# Mutating a minibinder against an FeS cluster biogenesis protein

The target was an FeS cluster biogenesis domain-containing protein from Actinomycetes.

Target sequence: MLAMTDAAAEAISALTSQDGQQAAGLRFAVREENESGAQLALSIAPAPEDGDQVLGTDSGARVFLEPQAATFLDDKVLDVQQDEQGQLNFAVMQQEG

Starting binder sequence: SNPEILIVVLLKKDKKGTYNLNPMRADEEHAEEIFKLLRELQKKNKDRWEEVFKKISEAMKTKNVEEFLKFLKELLKQ

A model of the two together, with the target as the first chain:
């Protein structure tokens, strides 16, 4: 199951709550996965699509994982940082153990 | 409100980690074209992907999807 740092959960909660919709989430889809890495498309979705894995935290962050994304991210940790221009930068790392 | 797609490209750099490029915002049509070009670039440049990845990451800082598409097309010609 994808793990999230506190920073990631807070950033996602802020992004998905802007319109006052508690069901909105950050949806992850995989466009390419191979030996060199992966390409992901992220979007704000008002609801999960059929078959999505739904993750939530106490902070109210909601994450929707397309089935392929759920498999890819199952052993990963999601972190988020803002750069100097205020843009979000996502980092995905292997879980320890 | 930003209904656009955030494109995230991850490099598998070590045995336990992956790293992202600077994200690029694009509408759906631009995003699909970008994903296609990235797939082709990765296939053509498998043996030097980390080097090519760095060039792509720098180009993503422009934050202009049209300029980024031009860059990818030119890079693919090499």
């Amino acid at each position: 199951m994808l793990a999230m740092t506190d920073a990631a959960a807070e950033a996602i909660s802020a992004l998905t709550s802007q319109d006052g919709q508690q069901a909105a989430g950050l949806r992850f889809a995989v466009r390419e996965e191979n030996e060199s890495g992966a390409q992901l498309a992220l979007s704000i979705a008002p609801a999960p699509e059929d078959g999505d894995q739904v993750l939530g935290t106490d902070s109210g962050a909601r994450v929707f994982l397309e089935p392929q994304a759920a498999t890819f991210l199952d052993d990963k940790v999601l972190d988020v940082q803002q750069d100097e221009q205020g843009q979000l930068n996502f980092a995905v790392m292997q879980q320890e153990g | 409100s930003n209904p656009e797609i955030l494109i995230v490209v991850l490099l598998k750099k070590d045995k336990k980690g992956t790293y992202n490029l600077n994200p690029m915002r694009a509408d759906e049509e631009h995003a699909e074209e970008i994903f296609k070009l990235l797939r082709e670039l990765q296939k053509k440049n498998k043996d030097r992907w980390e080097e090519v990845f760095k060039k792509i990451s720098e180009a993503m800082k422009t934050k202009n999807v049209e300029e980024f598409l031009k860059f990818l097309k030119e890079l693919l010609k090499q």

All structures and outcomes described here came from model predictions, and none was measured in an experiment.

## Round 1: L21N

L21N was predicted to be strongly deleterious, so the starting design remained the baseline. Leu21, on the binder's second strand, had made no consistent contact with the target, and the Asn variant could not be placed with confidence. No direct contact explained the loss.

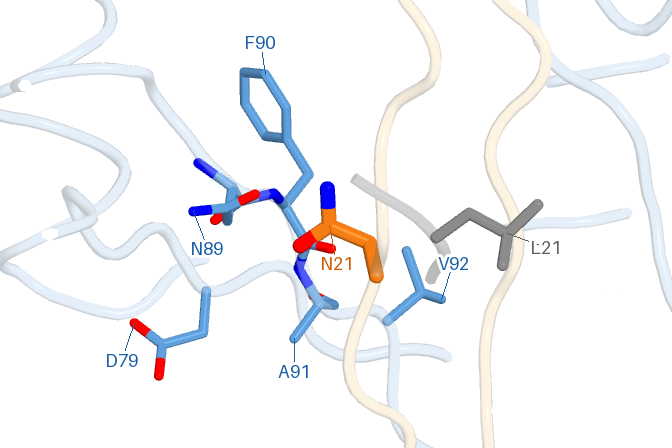
L21N overlaid on the earlier pose near target Asn89 to Val92, with the old side chain gray, the new one orange and target residues blue. Each close-up shows one of several predicted models, with close polar atoms joined by dashes; the text goes by what most predictions agree on, which may be fewer bonds.

## Round 2: I5L

Predicted affinity decreased with I5L, which was dropped. Ile5, in the binder's first strand, had rested against target Ala41, whereas Leu5 met target Ile44. The strand pairing also slipped by one residue: binder Ile7 and Val9 now hydrogen-bonded to the backbone of target Leu42 and Leu40, previously the partners of binder Leu6 and Val8.

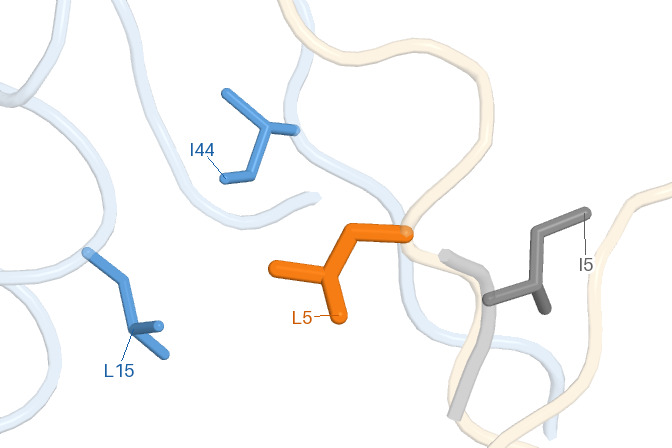
I5L beside target Leu15 and Ile44, with the old binder overlaid on the new pose.

## Round 3: L6V, I7Y, L38K

Together, L6V, I7Y and L38K were predicted to be very damaging and were discarded. Binder Leu6 had lain against target Leu42 and Phe90, Ile7 had grazed target Leu40, and Leu38, in the first helix, had leaned on target Gln39. The variant had no reliable placement, and no single mutation could be blamed.

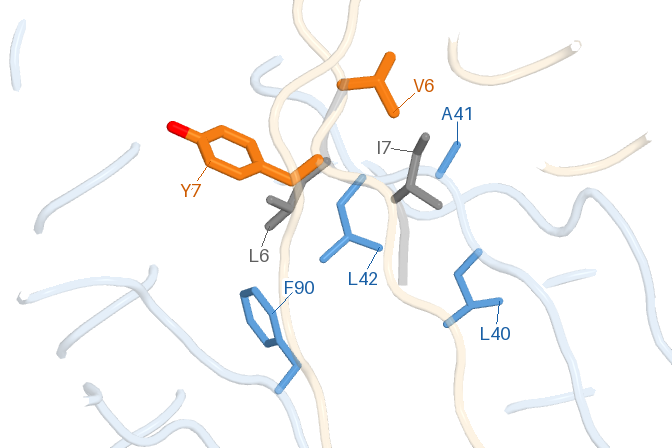
L6V and I7Y overlaid on the earlier pose near target Leu40, Ala41, Leu42 and Phe90.

## Round 4: E4M, V9L, L38V

The combination of E4M, V9L and L38V was predicted to be beneficial and became the baseline. Binder Val9 had only brushed target Ala38 and Gln39, but the longer Leu9 settled against Gln39, which Val38 also still touched. Loop position 4 stayed peripheral. Closer packing around target Gln39 may have helped, though the mutations were not tested separately.

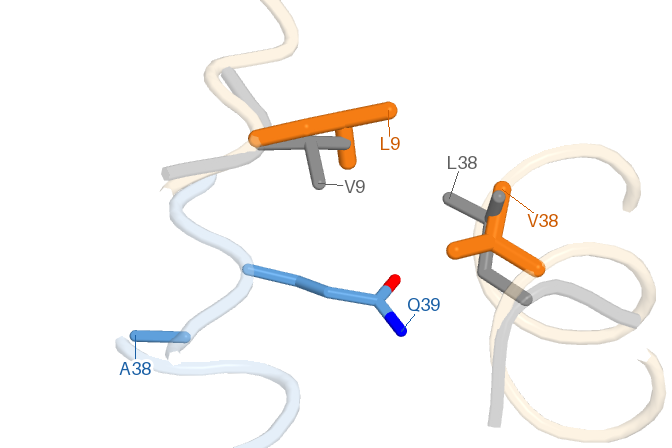
V9L and L38V beside target Ala38 and Gln39.

## Round 5: L10I, L11A, K63L

L10I, L11A and K63L were jointly predicted to be harmful and were not kept. Binder Leu10 had nestled among target Ala38, Leu40 and Phe72, while Ile10 met Gln39 instead. The first strand had slipped again, handing the backbone bond with target Ala38 to Ala11, perhaps too small to replace leucine there. Loop position 63 lost its faint contacts.

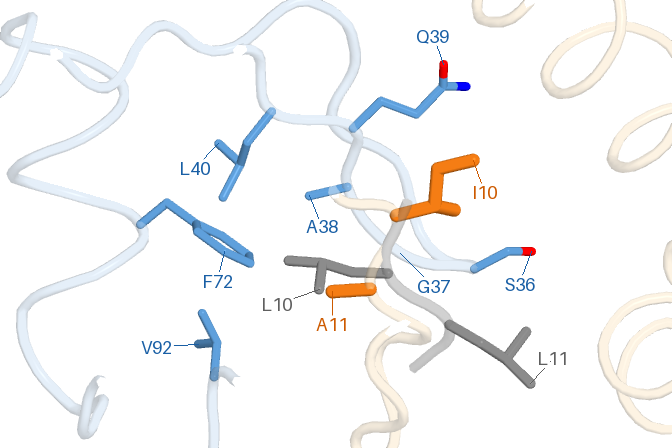
L10I and L11A near target Ala38, Gln39, Leu40, Phe72 and Val92.

## Round 6: P23Q

P23Q increased predicted affinity and joined the baseline. Pro23, on the binder's second strand, had touched target Asn89. Gln23 kept that contact, reached target Phe90 and hydrogen-bonded to its backbone. Proline has no hydrogen-bond donor, so glutamine plausibly suited this strand edge better. Binder Tyr19 meanwhile traded a backbone bond with target Val92 for contact with Phe72.

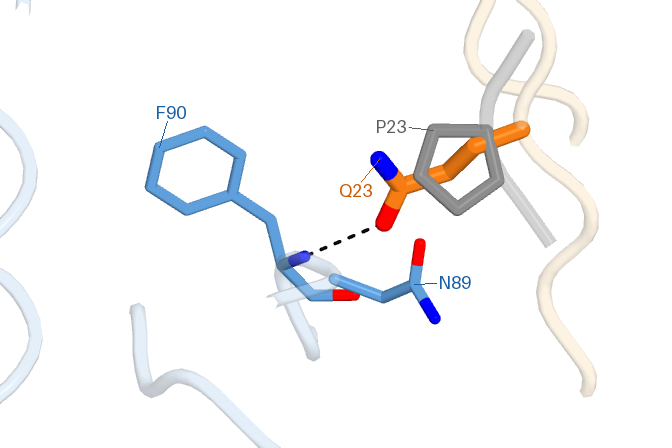
P23Q beside target Asn89 and Phe90.

## Round 7: L6I

L6I was predicted to be highly deleterious and was rejected. Binder Leu6 had paired with the backbone of target Leu42 and sat against Leu42 and Phe90, but the Ile variant found no dependable binding mode. Like the valine in round 3, isoleucine branches close to the backbone, a shape that may have fitted poorly here.

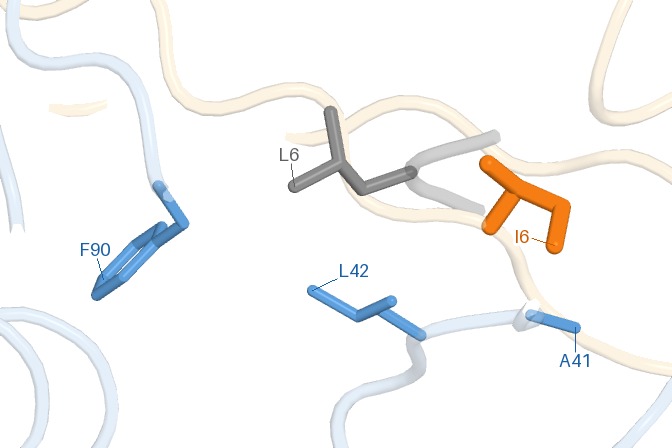
L6I near target Ala41, Leu42 and Phe90.

## Round 8: F35W

Predicted affinity fell sharply with F35W, and the baseline stood. Phe35, in the binder's first helix, had lain across target Arg31, Gln39, Leu40 and Ala41. Trp35 kept the other partners but lost Leu40, suggesting that the larger ring could not sit as snugly.

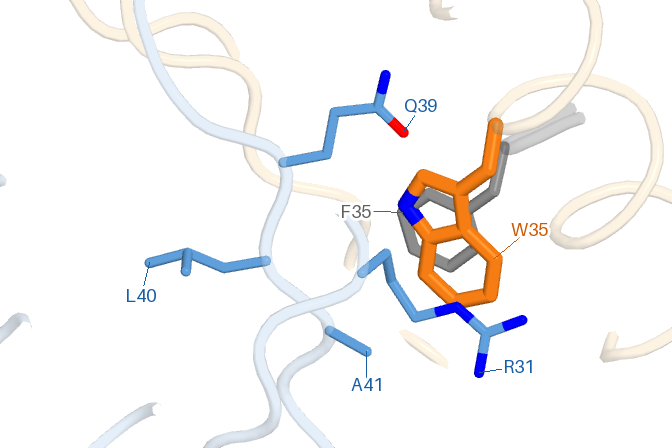
F35W against target Arg31, Gln39, Leu40 and Ala41.

## Round 9: F35Y

F35Y was predicted to be severely damaging and was set aside. With Tyr in place of binder Phe35, the model could not settle on a complex. Tyrosine adds only a hydroxyl, so the site around target Gln39 to Ala41 may have lacked room or a hydrogen-bond partner for it.

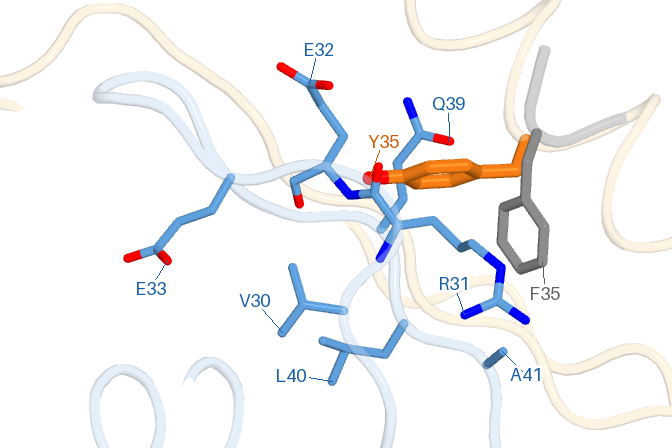
F35Y overlaid on the earlier pose near target Val30 to Glu33 and Gln39 to Ala41.

## Round 10: L21T, F35L, V38M

L21T, F35L and V38M were predicted to be very harmful as a set and were abandoned. In this baseline, binder Leu21 had rested on target Phe90 and Ala91, which Thr21 only skimmed. Leu35 retained just target Arg31 from the phenylalanine's partners, and Met38 loosened the contact with target Gln39. Packing thinned at every mutated site, so the blame could not be divided.

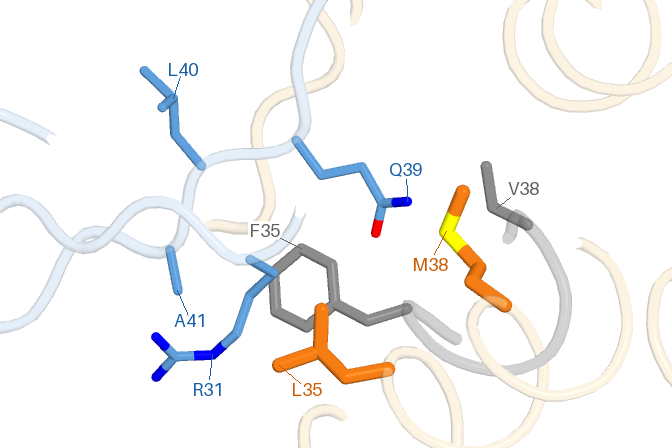
F35L and V38M near target Arg31, Gln39, Leu40 and Ala41.

## Round 11: R39S

R39S was predicted to be neutral and was not adopted. Arg39, in the binder's first helix, had formed a salt bridge with target Glu32, and Ser39 hydrogen-bonded to the same residue. A polar contact apparently sufficed without the charge.

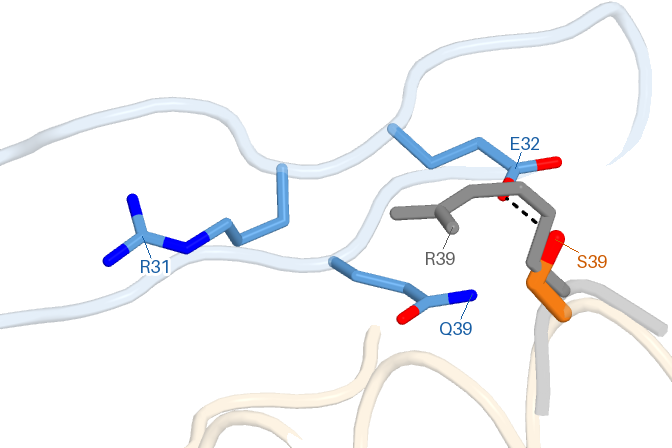
R39S near target Arg31, Glu32 and Gln39.

## Round 12: F35H

A large decrease in predicted affinity followed F35H, which was discarded. The contacts of binder Phe35 gave way to an uncertain placement of the whole binder. Histidine is flat but smaller and more polar, and probably covered target Leu40 and Ala41 poorly.

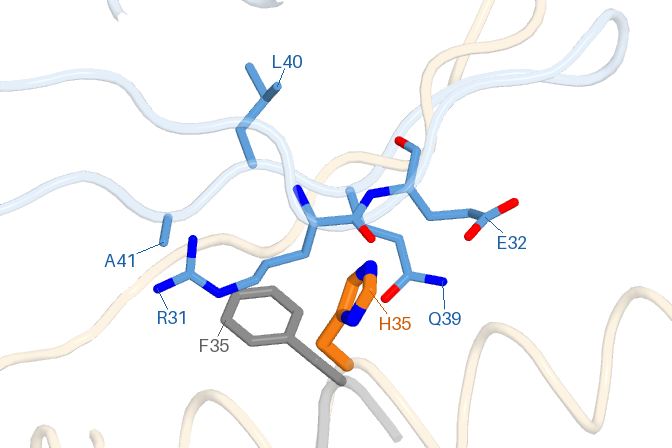
F35H overlaid on the earlier pose near target Arg31, Glu32, Gln39, Leu40 and Ala41.

## Round 13: F35S

F35S was predicted to be strongly deleterious, leaving the baseline unchanged. Binder Ser35 made only glancing contact with target Arg31 and Gln39, and the first strand slipped by one residue. With larger, smaller and more polar replacements all faring badly, the site seemed to require both the shape and the nonpolar face of phenylalanine.

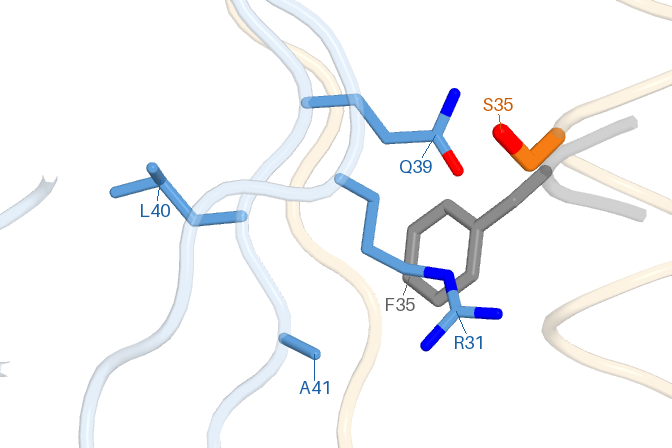
F35S near target Arg31, Gln39, Leu40 and Ala41.

## Round 14: L21N

On the current baseline, L21N was predicted to be highly advantageous and was carried forward. Binder Leu21 had touched target Phe90 and Ala91, whereas Asn21 lay against Ala91 and Val92 and hydrogen-bonded to the Val92 backbone. The first strand also moved, with binder Ile7 replacing Leu6 against target Leu42 and reaching Phe90.

This reversed the outcome of round 1. The intervening mutations, perhaps the nearby Gln23, may have positioned the second strand so that the asparagine amide could find a partner. Strand slippage alone was an unlikely explanation, since it had also accompanied losses.

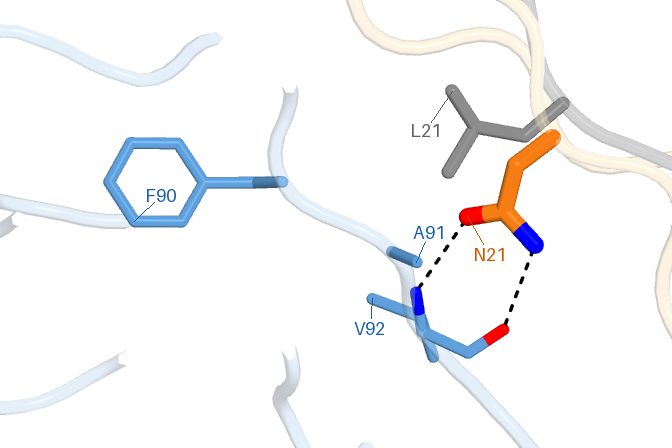
L21N beside target Phe90, Ala91 and Val92.

## Round 15: Q42D

Q42D was predicted to be tolerated, without a gain, and was not retained. Gln42, in the binder's first helix, had hydrogen-bonded to target Asn34, and Asp42 did likewise. Preserving that bond may have mattered more than length or charge.

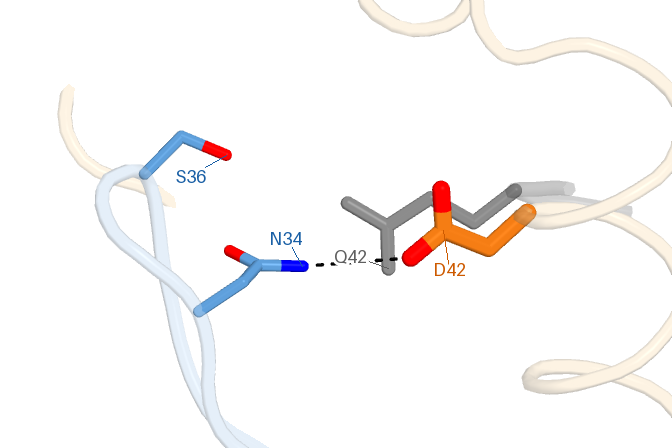
Q42D near target Asn34 and Ser36.

## Round 16: N64S

Predicted affinity dropped steeply with N64S, so binder Asn64 stayed. Neither side chain at this loop position made a lasting target contact, yet the binder sat differently and its Ile7 lost contact with target Leu42. The effect was presumably indirect, perhaps through the loop's conformation.

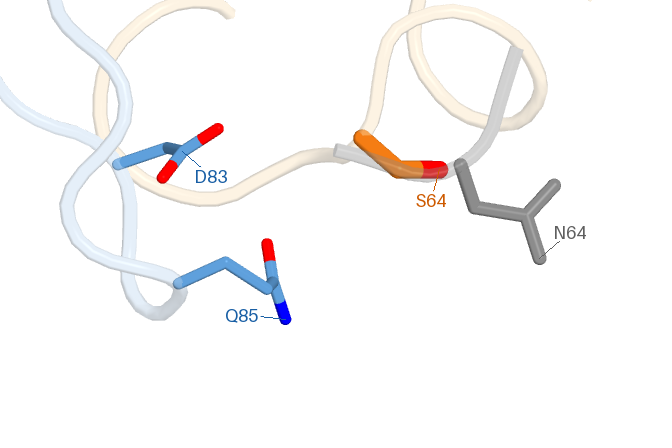
N64S near target Asp83 and Gln85, with the old binder overlaid on the new pose.

## Round 17: H30E

H30E was predicted to be harmful and was dropped. Position 30, in the binder's first helix, did not engage the target as either His or Glu, so the contacts offered no explanation.

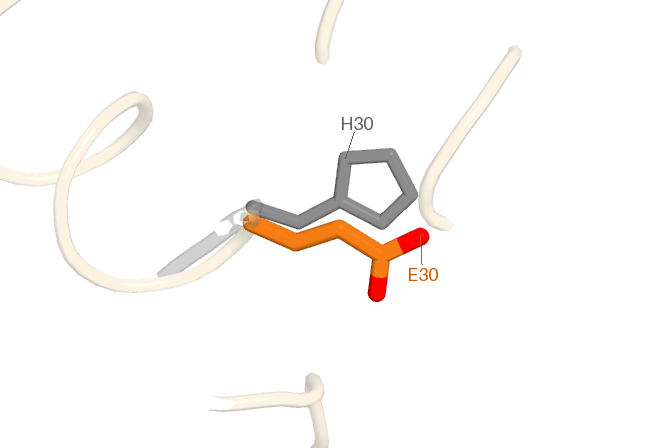
H30E, with no target residue close enough to be drawn.

## Round 18: L69I

L69I was predicted to be harmless but no better, and the baseline was kept. Both side chains, in the binder's third helix, stayed clear of the target, consistent with a conservative swap outside the interface.

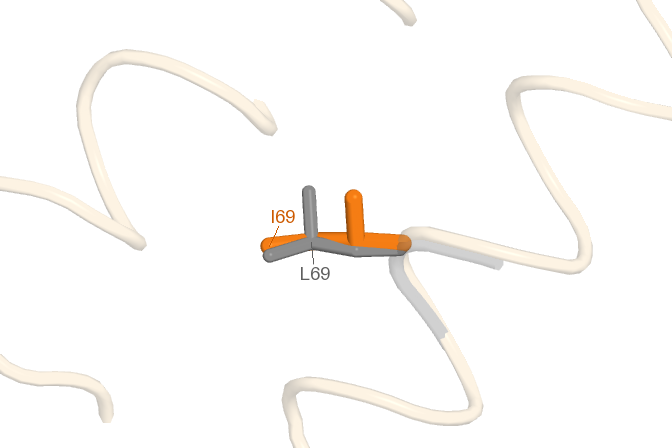
L69I, with no target residue near enough to appear.

## Round 19: M4K

Predicted affinity was essentially unchanged by M4K, which was not adopted. Binder Met4 and Lys4 each just brushed target Ser43, suggesting little preference at this loop position. A hydrogen bond appeared between binder Gln42 and target Ser36 without evident benefit.

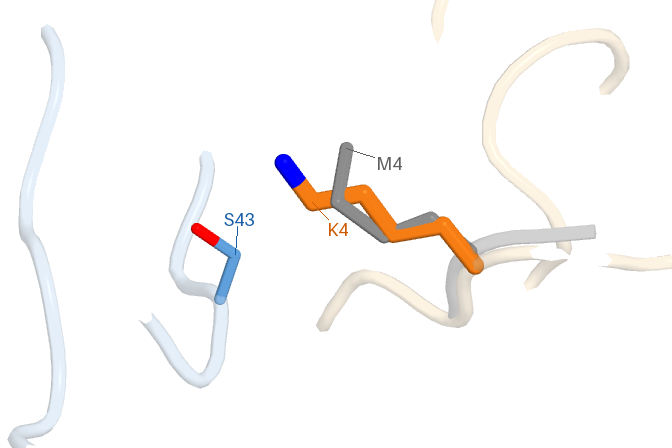
M4K beside target Ser43.

## The best design and what the predictions favored

The round 14 design was the best overall. It carried E4M, V9L, L21N, P23Q and L38V, and was predicted to bind far better than the starting design, with a confidently modelled interface.

Final binder sequence: SNPMILIVLLLKKDKKGTYNNNQMRADEEHAEEIFKLVRELQKKNKDRWEEVFKKISEAMKTKNVEEFLKFLKELLKQ

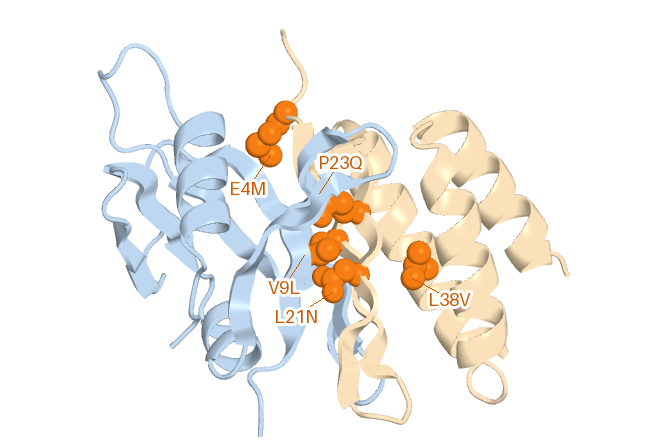
The final complex, with the target pale blue, the binder pale orange and side chains that differ from the start as orange spheres.

The predictions favored a binder strand paired along the target's edge, with binder Ile7, Leu9, Leu11 and Lys13 bonded to the backbone of target Leu42, Leu40, Ala38 and Ser36, respectively. Aliphatic side chains at 7, 9 and 11 covered the hydrophobic surface formed by target Leu40, Leu42, Phe72, Phe90 and Val92.

On the binder's second strand, they favored amide side chains, Asn21 and Gln23, with hydrogen bonds to the backbone of target Val92 and Phe90. Asn21 helped only once the earlier mutations were in place.

In the first helix, they favored phenylalanine at 35 over every alternative tried, with Val38 beside target Gln39. Binder Glu32 formed a salt bridge with target Arg31, though it was never varied. Positions 39 and 42 accepted other polar residues that still reached target Glu32 and Asn34.

The changes to avoid, by these predictions, were replacing binder Phe35 and, at least in the earlier strand pairing, introducing I5L or a β-branched residue at position 6. N64S and H30E were also disfavored, even though neither position made a consistent contact with the target.